# Mutating a minibinder against a Bacteroides N-acetyltransferase

The target is an N-acetyltransferase from Bacteroides, or possibly one domain of it.

Target sequence: MILPFDFQMDKYGVHVRLVKESDAQFIVSLRTNPQLNKYIHFTSDDVIAQVNWIKSYKEREKKGIEYYFVYSFRGVDYGVSRLYNITEKDFTSGSWVFLPTSPVGLSVLSSIIVKEIAYDILGLESDYADIRKNNKSVIKFNMSFQPEIIKEDEENIYLRFDKTLFNNNKMRHVEVCTNLLGVEYNK

Starting binder: MSPWQRWLRRVVEILLRRGEARGMTPDEVLMRFIVLVIDRGESDDDDDEFAEEFDAEVDEAERQ

Modelled complex:
Amino acid sequence: MILPFDFQMDKYGVHVRLVKESDAQFIVSLRTNPQLNKYIHFTSDDVIAQVNWIKSYKEREKKGIEYYFVYSFRGVDYGVSRLYNITEKDFTSGSWVFLPTSPVGLSVLSSIIVKEIAYDILGLESDYADIRKNNKSVIKFNMSFQPEIIKEDEENIYLRFDKTLFNNNKMRHVEVCTNLLGVEYNK
Amino acid sequence: MSPWQRWLRRVVEILLRRGEARGMTPDEVLMRFIVLVIDRGESDDDDDEFAEEFDAEVDEAERQ
């Protein structure tokens, strides 16, 4: 299944839409440290390069092999994430970055939403992730979904999640994040 | 707002300050907090007890 070019949705008080070319400056700002921005100017070349990357990405979006999302809360854009390595049944989520001004809980909740899009809308079945071993918080968080450990090497741990385990384990994550954001939702 | 909801918000605020002192991002703190809440079940623990358990979990992970 392929998302329409104008796909958008609301869930848990979060608005999700596909990246468009006009998001280039926002995405460049996410890639850089906000404190350094007052000493370093973005150039038109940085934004132009991002626009060109988005144009290339839109061809992959049309093929249904990659999706790049913007997450908004109460009318403000805060972050992005991407679904990629999409096959008939598999995906990976990544490129997950949020403004430091994001309300607490929004980025974690958005990481849940992107997997719900993959499982429930795209009909995919397995999430594959590779995580740096020294990223202990992300490892512990991902292990709370009870994934299969596929392998380890010196630098990384490789995990596989399925839809059933994700759905069985996600509710406490959603409950904590929505409480912190001050959002009520129908269960 | 329920007592549990007030507890969550209050404890997260404490942990964000403690995590900042350790060089943890707010997302890292929240991810560890959620795991700890899941592992303990539904608890009305005193804020200081929960914060001490959080610190112990972070210290244990750093020992490898």

Every structure and outcome here is a computed view of the interface, and none comes from a lab measurement.

## Contacts along the first and second helices

Round 1. What do Val12Pro and Glu57Leu do to the starting binder?

Prediction: Computed binding holds about level, so the starting design remains the reference, the best design so far and the base for the next mutation. In the binder's first helix, proline rests against target Leu180 just as valine does. In the third helix, leucine gives up glutamate's faint contact with target Lys140. A salt bridge from binder Glu42 to target Arg172 also disappears, with no evident net cost.

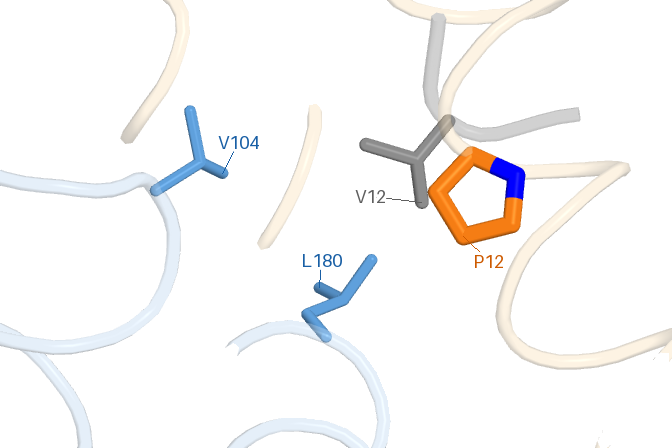
Val12Pro beside target Val104 and Leu180, with the old side chain in gray, the new one in orange and target residues in blue. These views use one predicted model apiece and draw its polar contacts as dashes; the text follows the consensus of the predictions, so the two can differ.

Round 2. How does the binder fare with Asp27His in the second helix and Gly41Ala in the loop after it?

Prediction: The modelled interface deteriorates, and both mutations are dropped. Histidine preserves aspartate's hydrogen bond to target Ser107 and also packs against that residue, while alanine loses glycine's marginal contact with target Arg172. Binder Phe33 and Ile34 both come away from target Val176. A bulkier residue at 27 may shift the helix, or the loop may need glycine's flexibility, but the pair cannot be separated here.

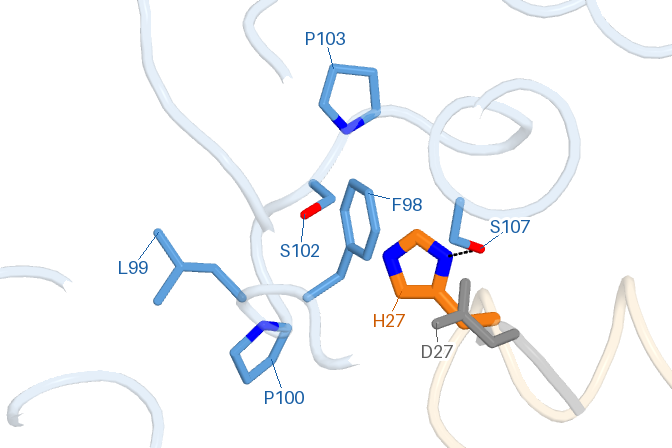
Asp27His with target Ser107 and nearby residues, including Phe98, Leu99 and Pro100.

Round 3. What happens when Glu28Lys and Ile34Phe enter the second helix together?

Prediction: Predicted affinity falls, and the reference stands. Lysine lies against target Ser137 as glutamate does. Phenylalanine keeps isoleucine's contacts with target His173 and Val176 and reaches Phe141 and Cys177 as well, but neighboring binder Phe33 loses its hold on Val176. The larger ring may crowd this patch, though the charge reversal at 28 could also contribute.

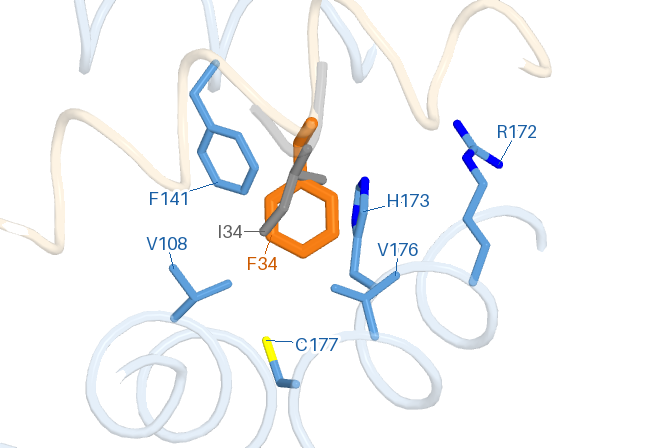
Ile34Phe among target Val108, Phe141, Arg172, His173, Val176 and Cys177.

Round 4. What does Glu28Ala do on its own?

Prediction: The modelled interface is essentially unchanged, and alanine is not adopted. Where glutamate packs against target Ser137, the short methyl group only grazes it. This suggests that neither the length nor the negative charge of binder Glu28 is essential.

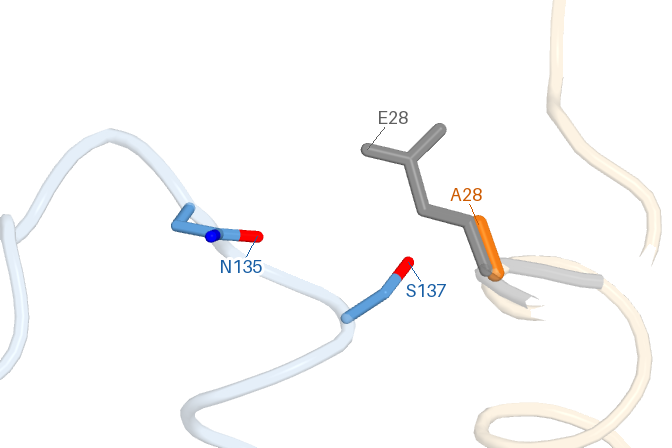
Glu28Ala near target Asn135 and Ser137.

Round 5. How does the charge reversal Asp27Arg play out?

Prediction: Computed binding goes down, so aspartate stays. Arginine still hydrogen bonds to target Ser107 and adds packing against target Trp96, while binder Phe33 again leaves target Val176. Histidine and arginine both retain the serine bond, so that bond alone does not seem to be enough. Aspartate's small size or negative charge may be what suits this spot.

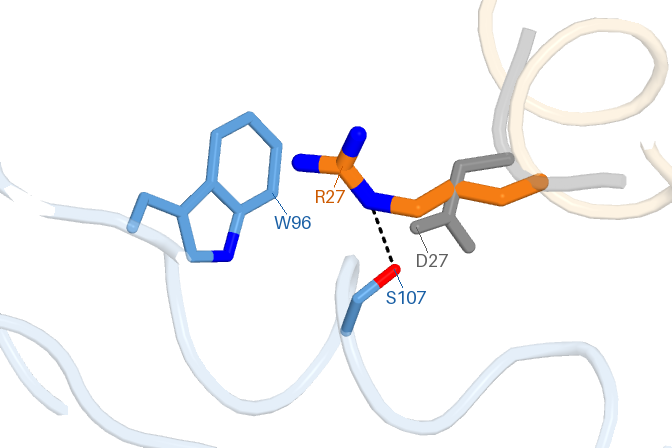
Asp27Arg next to target Trp96 and Ser107.

## Around target Lys136 and Leu180

Round 6. What follows from Arg32Asp in the second helix and Ala61Asp in the third?

Prediction: The pair lowers predicted affinity and is set aside. Binder Arg32 stretches along target Lys136, Ser137 and Lys140, whereas aspartate keeps only the hydrogen bond to Ser137. At 61, a backbone hydrogen bond to target Lys136 vanishes. Acidic side chains might look like natural partners for these lysines, yet neither forms a salt bridge. Reach and fit may matter more here than opposite charge.

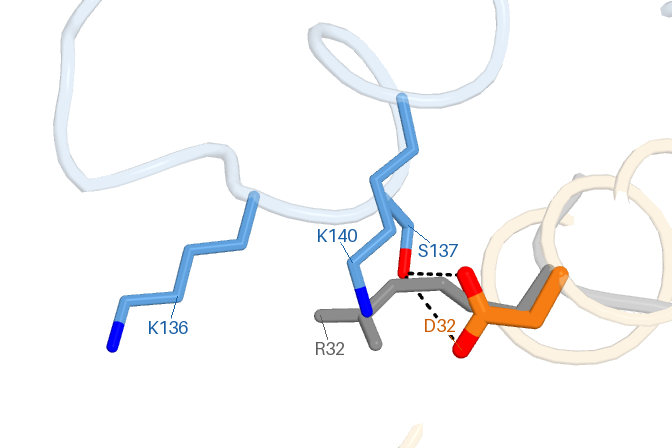
Arg32Asp alongside target Lys136, Ser137 and Lys140.

Round 7. Does Val12Thr in the first helix make a difference?

Prediction: Computed binding stays about where it is, and the reference keeps valine. Threonine has a similar branched shape, with a hydroxyl replacing a methyl, and it too sits against target Leu180. Binder Phe33 loses target Val176 here as well, so that loss alone is unlikely to explain the earlier declines.

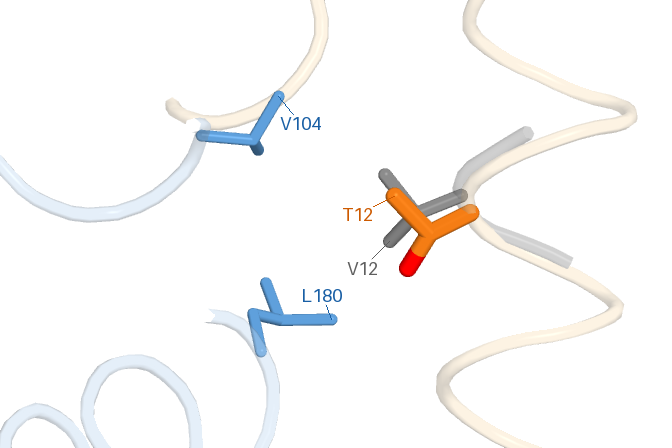
Val12Thr with target Val104 and Leu180.

Round 8. What is the effect of Leu16Gly in the first helix combined with Ala61Ile in the third?

Prediction: The modelled interface deteriorates, and neither mutation is kept. Glycine removes leucine's light touch on target Val104. Isoleucine packs against target Lys136, but without the backbone hydrogen bond seen with alanine. Glycine tends to destabilize helices, and branched isoleucine is less comfortable in them than alanine, so either change could be responsible.

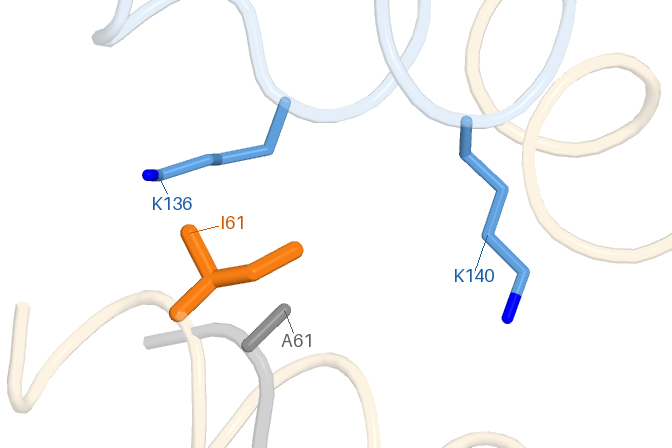
Ala61Ile near target Lys136 and Lys140.

## The binder's periphery and the edge at target Asn179

Round 9. What comes of adding a charge to the first helix with Ala21Glu?

Prediction: There is no appreciable change in predicted affinity, and the reference is retained. Neither alanine nor glutamate makes lasting contact with the target, which fits a position outside the interface.

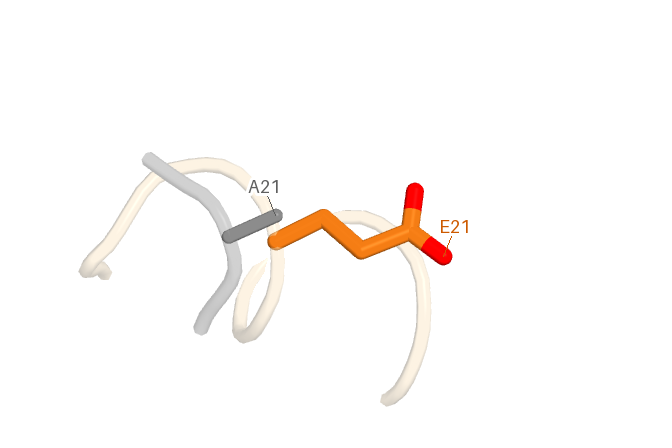
Ala21Glu, with no target residue close enough to be drawn.

Round 10. What comes of removing a charge from the third helix with Glu53Ile?

Prediction: Computed binding goes up, and this design becomes the reference. Neither side chain at 53 touches the target consistently, so direct contacts do not explain the gain. Elsewhere, binder Gln5 gains a backbone hydrogen bond to target Asn179, binder Leu8 stops packing against that residue, and binder Glu42 loses its salt bridge. An indirect effect on the binder's own packing or charge is possible.

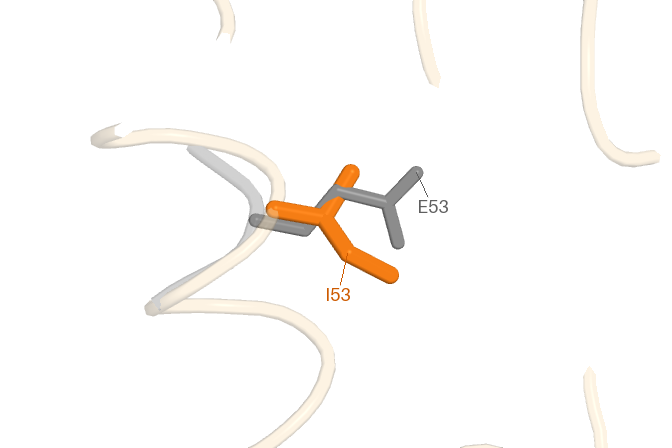
Glu53Ile, with no target residue within drawing range.

Round 11. With Ile53 in place, what do Leu8Gln in the first helix and Pro26Val in the second do?

Prediction: Predicted affinity rises, and both join Glu53Ile in the reference. Position 8 trades leucine's packing against target Val176 for a hydrogen bond to target Asn179, a good chemical match for glutamine's amide. Valine loses proline's slight contact with target Val104.

Along the second helix, binder Asp27 now meets target Trp96, binder Leu30 exchanges target Leu180 for Gly105, and binder Phe33 picks up Leu180. The benefit could come from the new hydrogen bond, from the helix settling differently without proline, or from both.

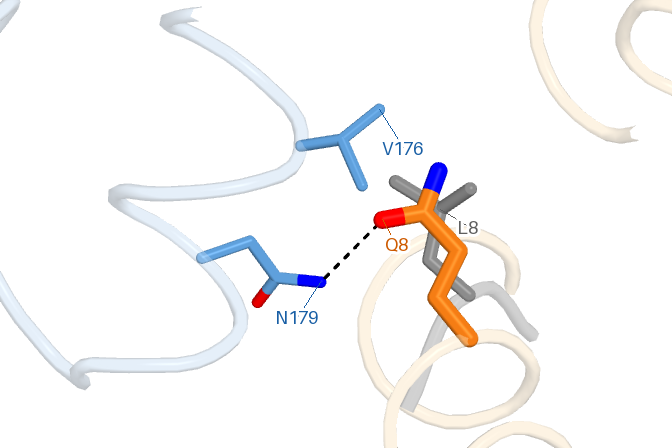
Leu8Gln beside target Val176 and Asn179.

## The second helix, from target Ser137 to His173

Round 12. How does this reference respond to Arg32Asn?

Prediction: Computed binding goes down, and arginine is retained. Asparagine hydrogen bonds to target Ser137 but no longer packs against it as arginine does. This echoes aspartate in round 6, now with no second mutation involved. A short polar group appears unable to replace arginine's long, positively charged side chain.

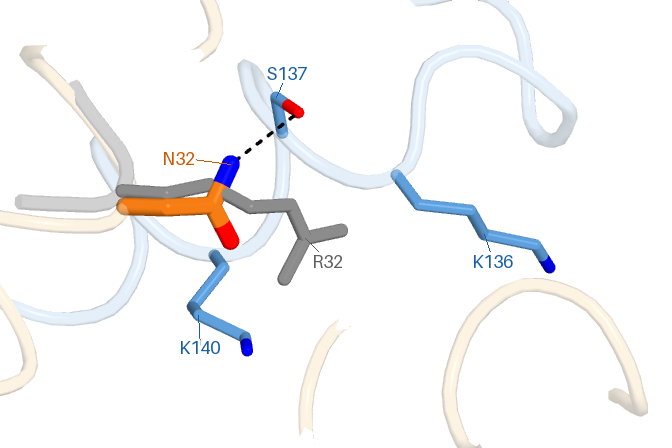
Arg32Asn with target Lys136, Ser137 and Lys140.

Round 13. What if Arg32Asn comes with Met24Leu, in the loop before the second helix?

Prediction: The modelled interface deteriorates relative to the reference, and the pair is discarded. Asparagine again keeps only the hydrogen bond to target Ser137, and leucine loses methionine's glancing contact with that serine. Binder Glu57 gains a salt bridge to target Lys140 and binder Gln64 a backbone hydrogen bond to target Lys136, while binder Leu16 leaves target Val104. The added polar contacts apparently do not make up for what is lost.

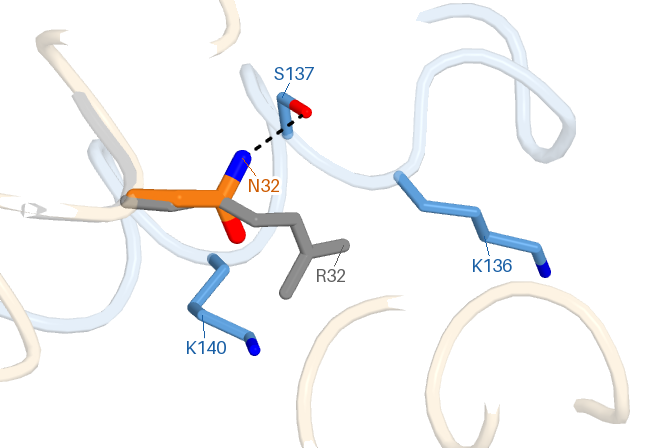
Arg32Asn in the paired mutant, near target Lys136, Ser137 and Lys140.

Round 14. What does Val35Trp do in the second helix?

Prediction: With tryptophan, predicted affinity falls, so valine stays. Valine sits against target Lys140 and Phe141. The much larger indole keeps Lys140 but swaps Phe141 for Ser144, trading a hydrophobic partner for a polar one. Binder Leu16 and Phe33 also separate from target Val104 and Leu180, respectively, suggesting that the bulk disturbs the wider fit.

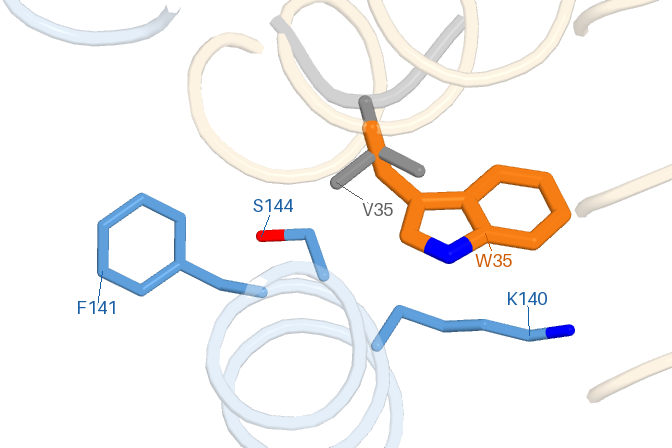
Val35Trp among target Lys140, Phe141 and Ser144.

Round 15. How do Ile38Met in the second helix and Ala61Asp in the third work out?

Prediction: Computed binding goes down sharply, and neither is carried forward. Methionine keeps isoleucine's contacts with target Arg172 and His173 and extends to Ser144, while aspartate loses alanine's packing against target Lys136. Binder Arg32 gives up both its hydrogen bond and its packing with target Ser137 and ends up near target Lys140, where the positive charges may repel. That rearrangement could explain the large drop, though it cannot be assigned to either mutation alone.

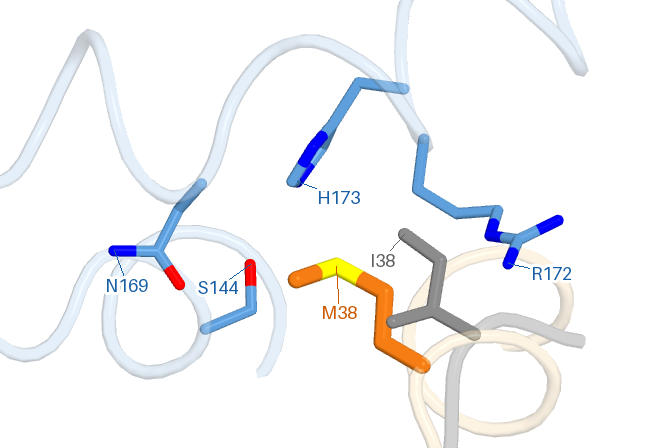
Ile38Met with target Ser144, Asn169, Arg172 and His173.

## The whole interface

The best design overall comes from round 11 and carries Leu8Gln, Pro26Val and Glu53Ile. Its predicted binding is far better than that of the starting design, and its interface is modelled with confidence.

Final binder: MSPWQRWQRRVVEILLRRGEARGMTVDEVLMRFIVLVIDRGESDDDDDEFAEIFDAEVDEAERQ

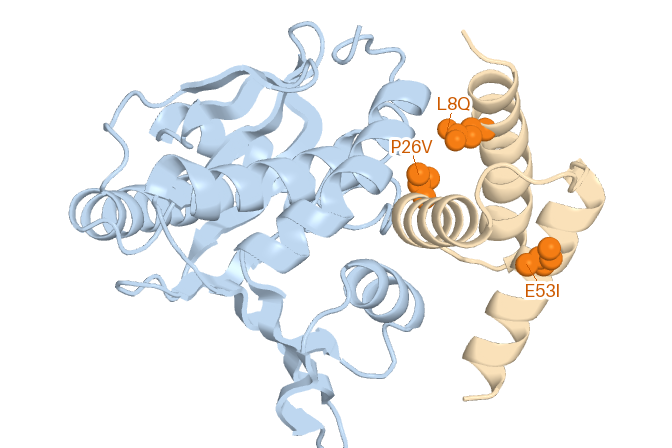
The final complex, with the target in pale blue, the binder in pale orange and the side chains changed by Leu8Gln, Pro26Val and Glu53Ile as orange spheres.

The predictions favor a hydrophobic face on the binder's second helix. Leu30 covers target Gly105 and Val108, Met31 meets target Ser137, Val138 and Phe141, and Phe33 lies against target Val176 and Leu180. Compact, branched side chains complete the face: Ile34 against target Val108, His173 and Val176, Val35 against target Lys140 and Phe141, and Ile38 against target Arg172 and His173.

Around that face, the favored polar residues are a small, acidic Asp27 at target Ser107 and a long Arg32 at target Ser137. On the binder's first helix, Gln5, Gln8 and Arg9 hydrogen bond to target Asn179, while Val12 and Leu16 cover target Leu180 and Val104. On the third, a small Ala61 fits against target Lys136. Binder Ile53 is favored despite making no steady contact, and Gln8 and Val26 are supported only as a pair. Binder positions 12, 21 and 28 tolerate some variation.

The predictions argue against arginine at binder position 27, a short polar residue at 32 and tryptophan at 35. With less certainty, because they appear only in pairs, they also disfavor glycine at 16, histidine at 27, phenylalanine at 34, methionine at 38 and aspartate or isoleucine at 61. On this target, a larger side chain that reaches additional residues is no guarantee of better predicted binding.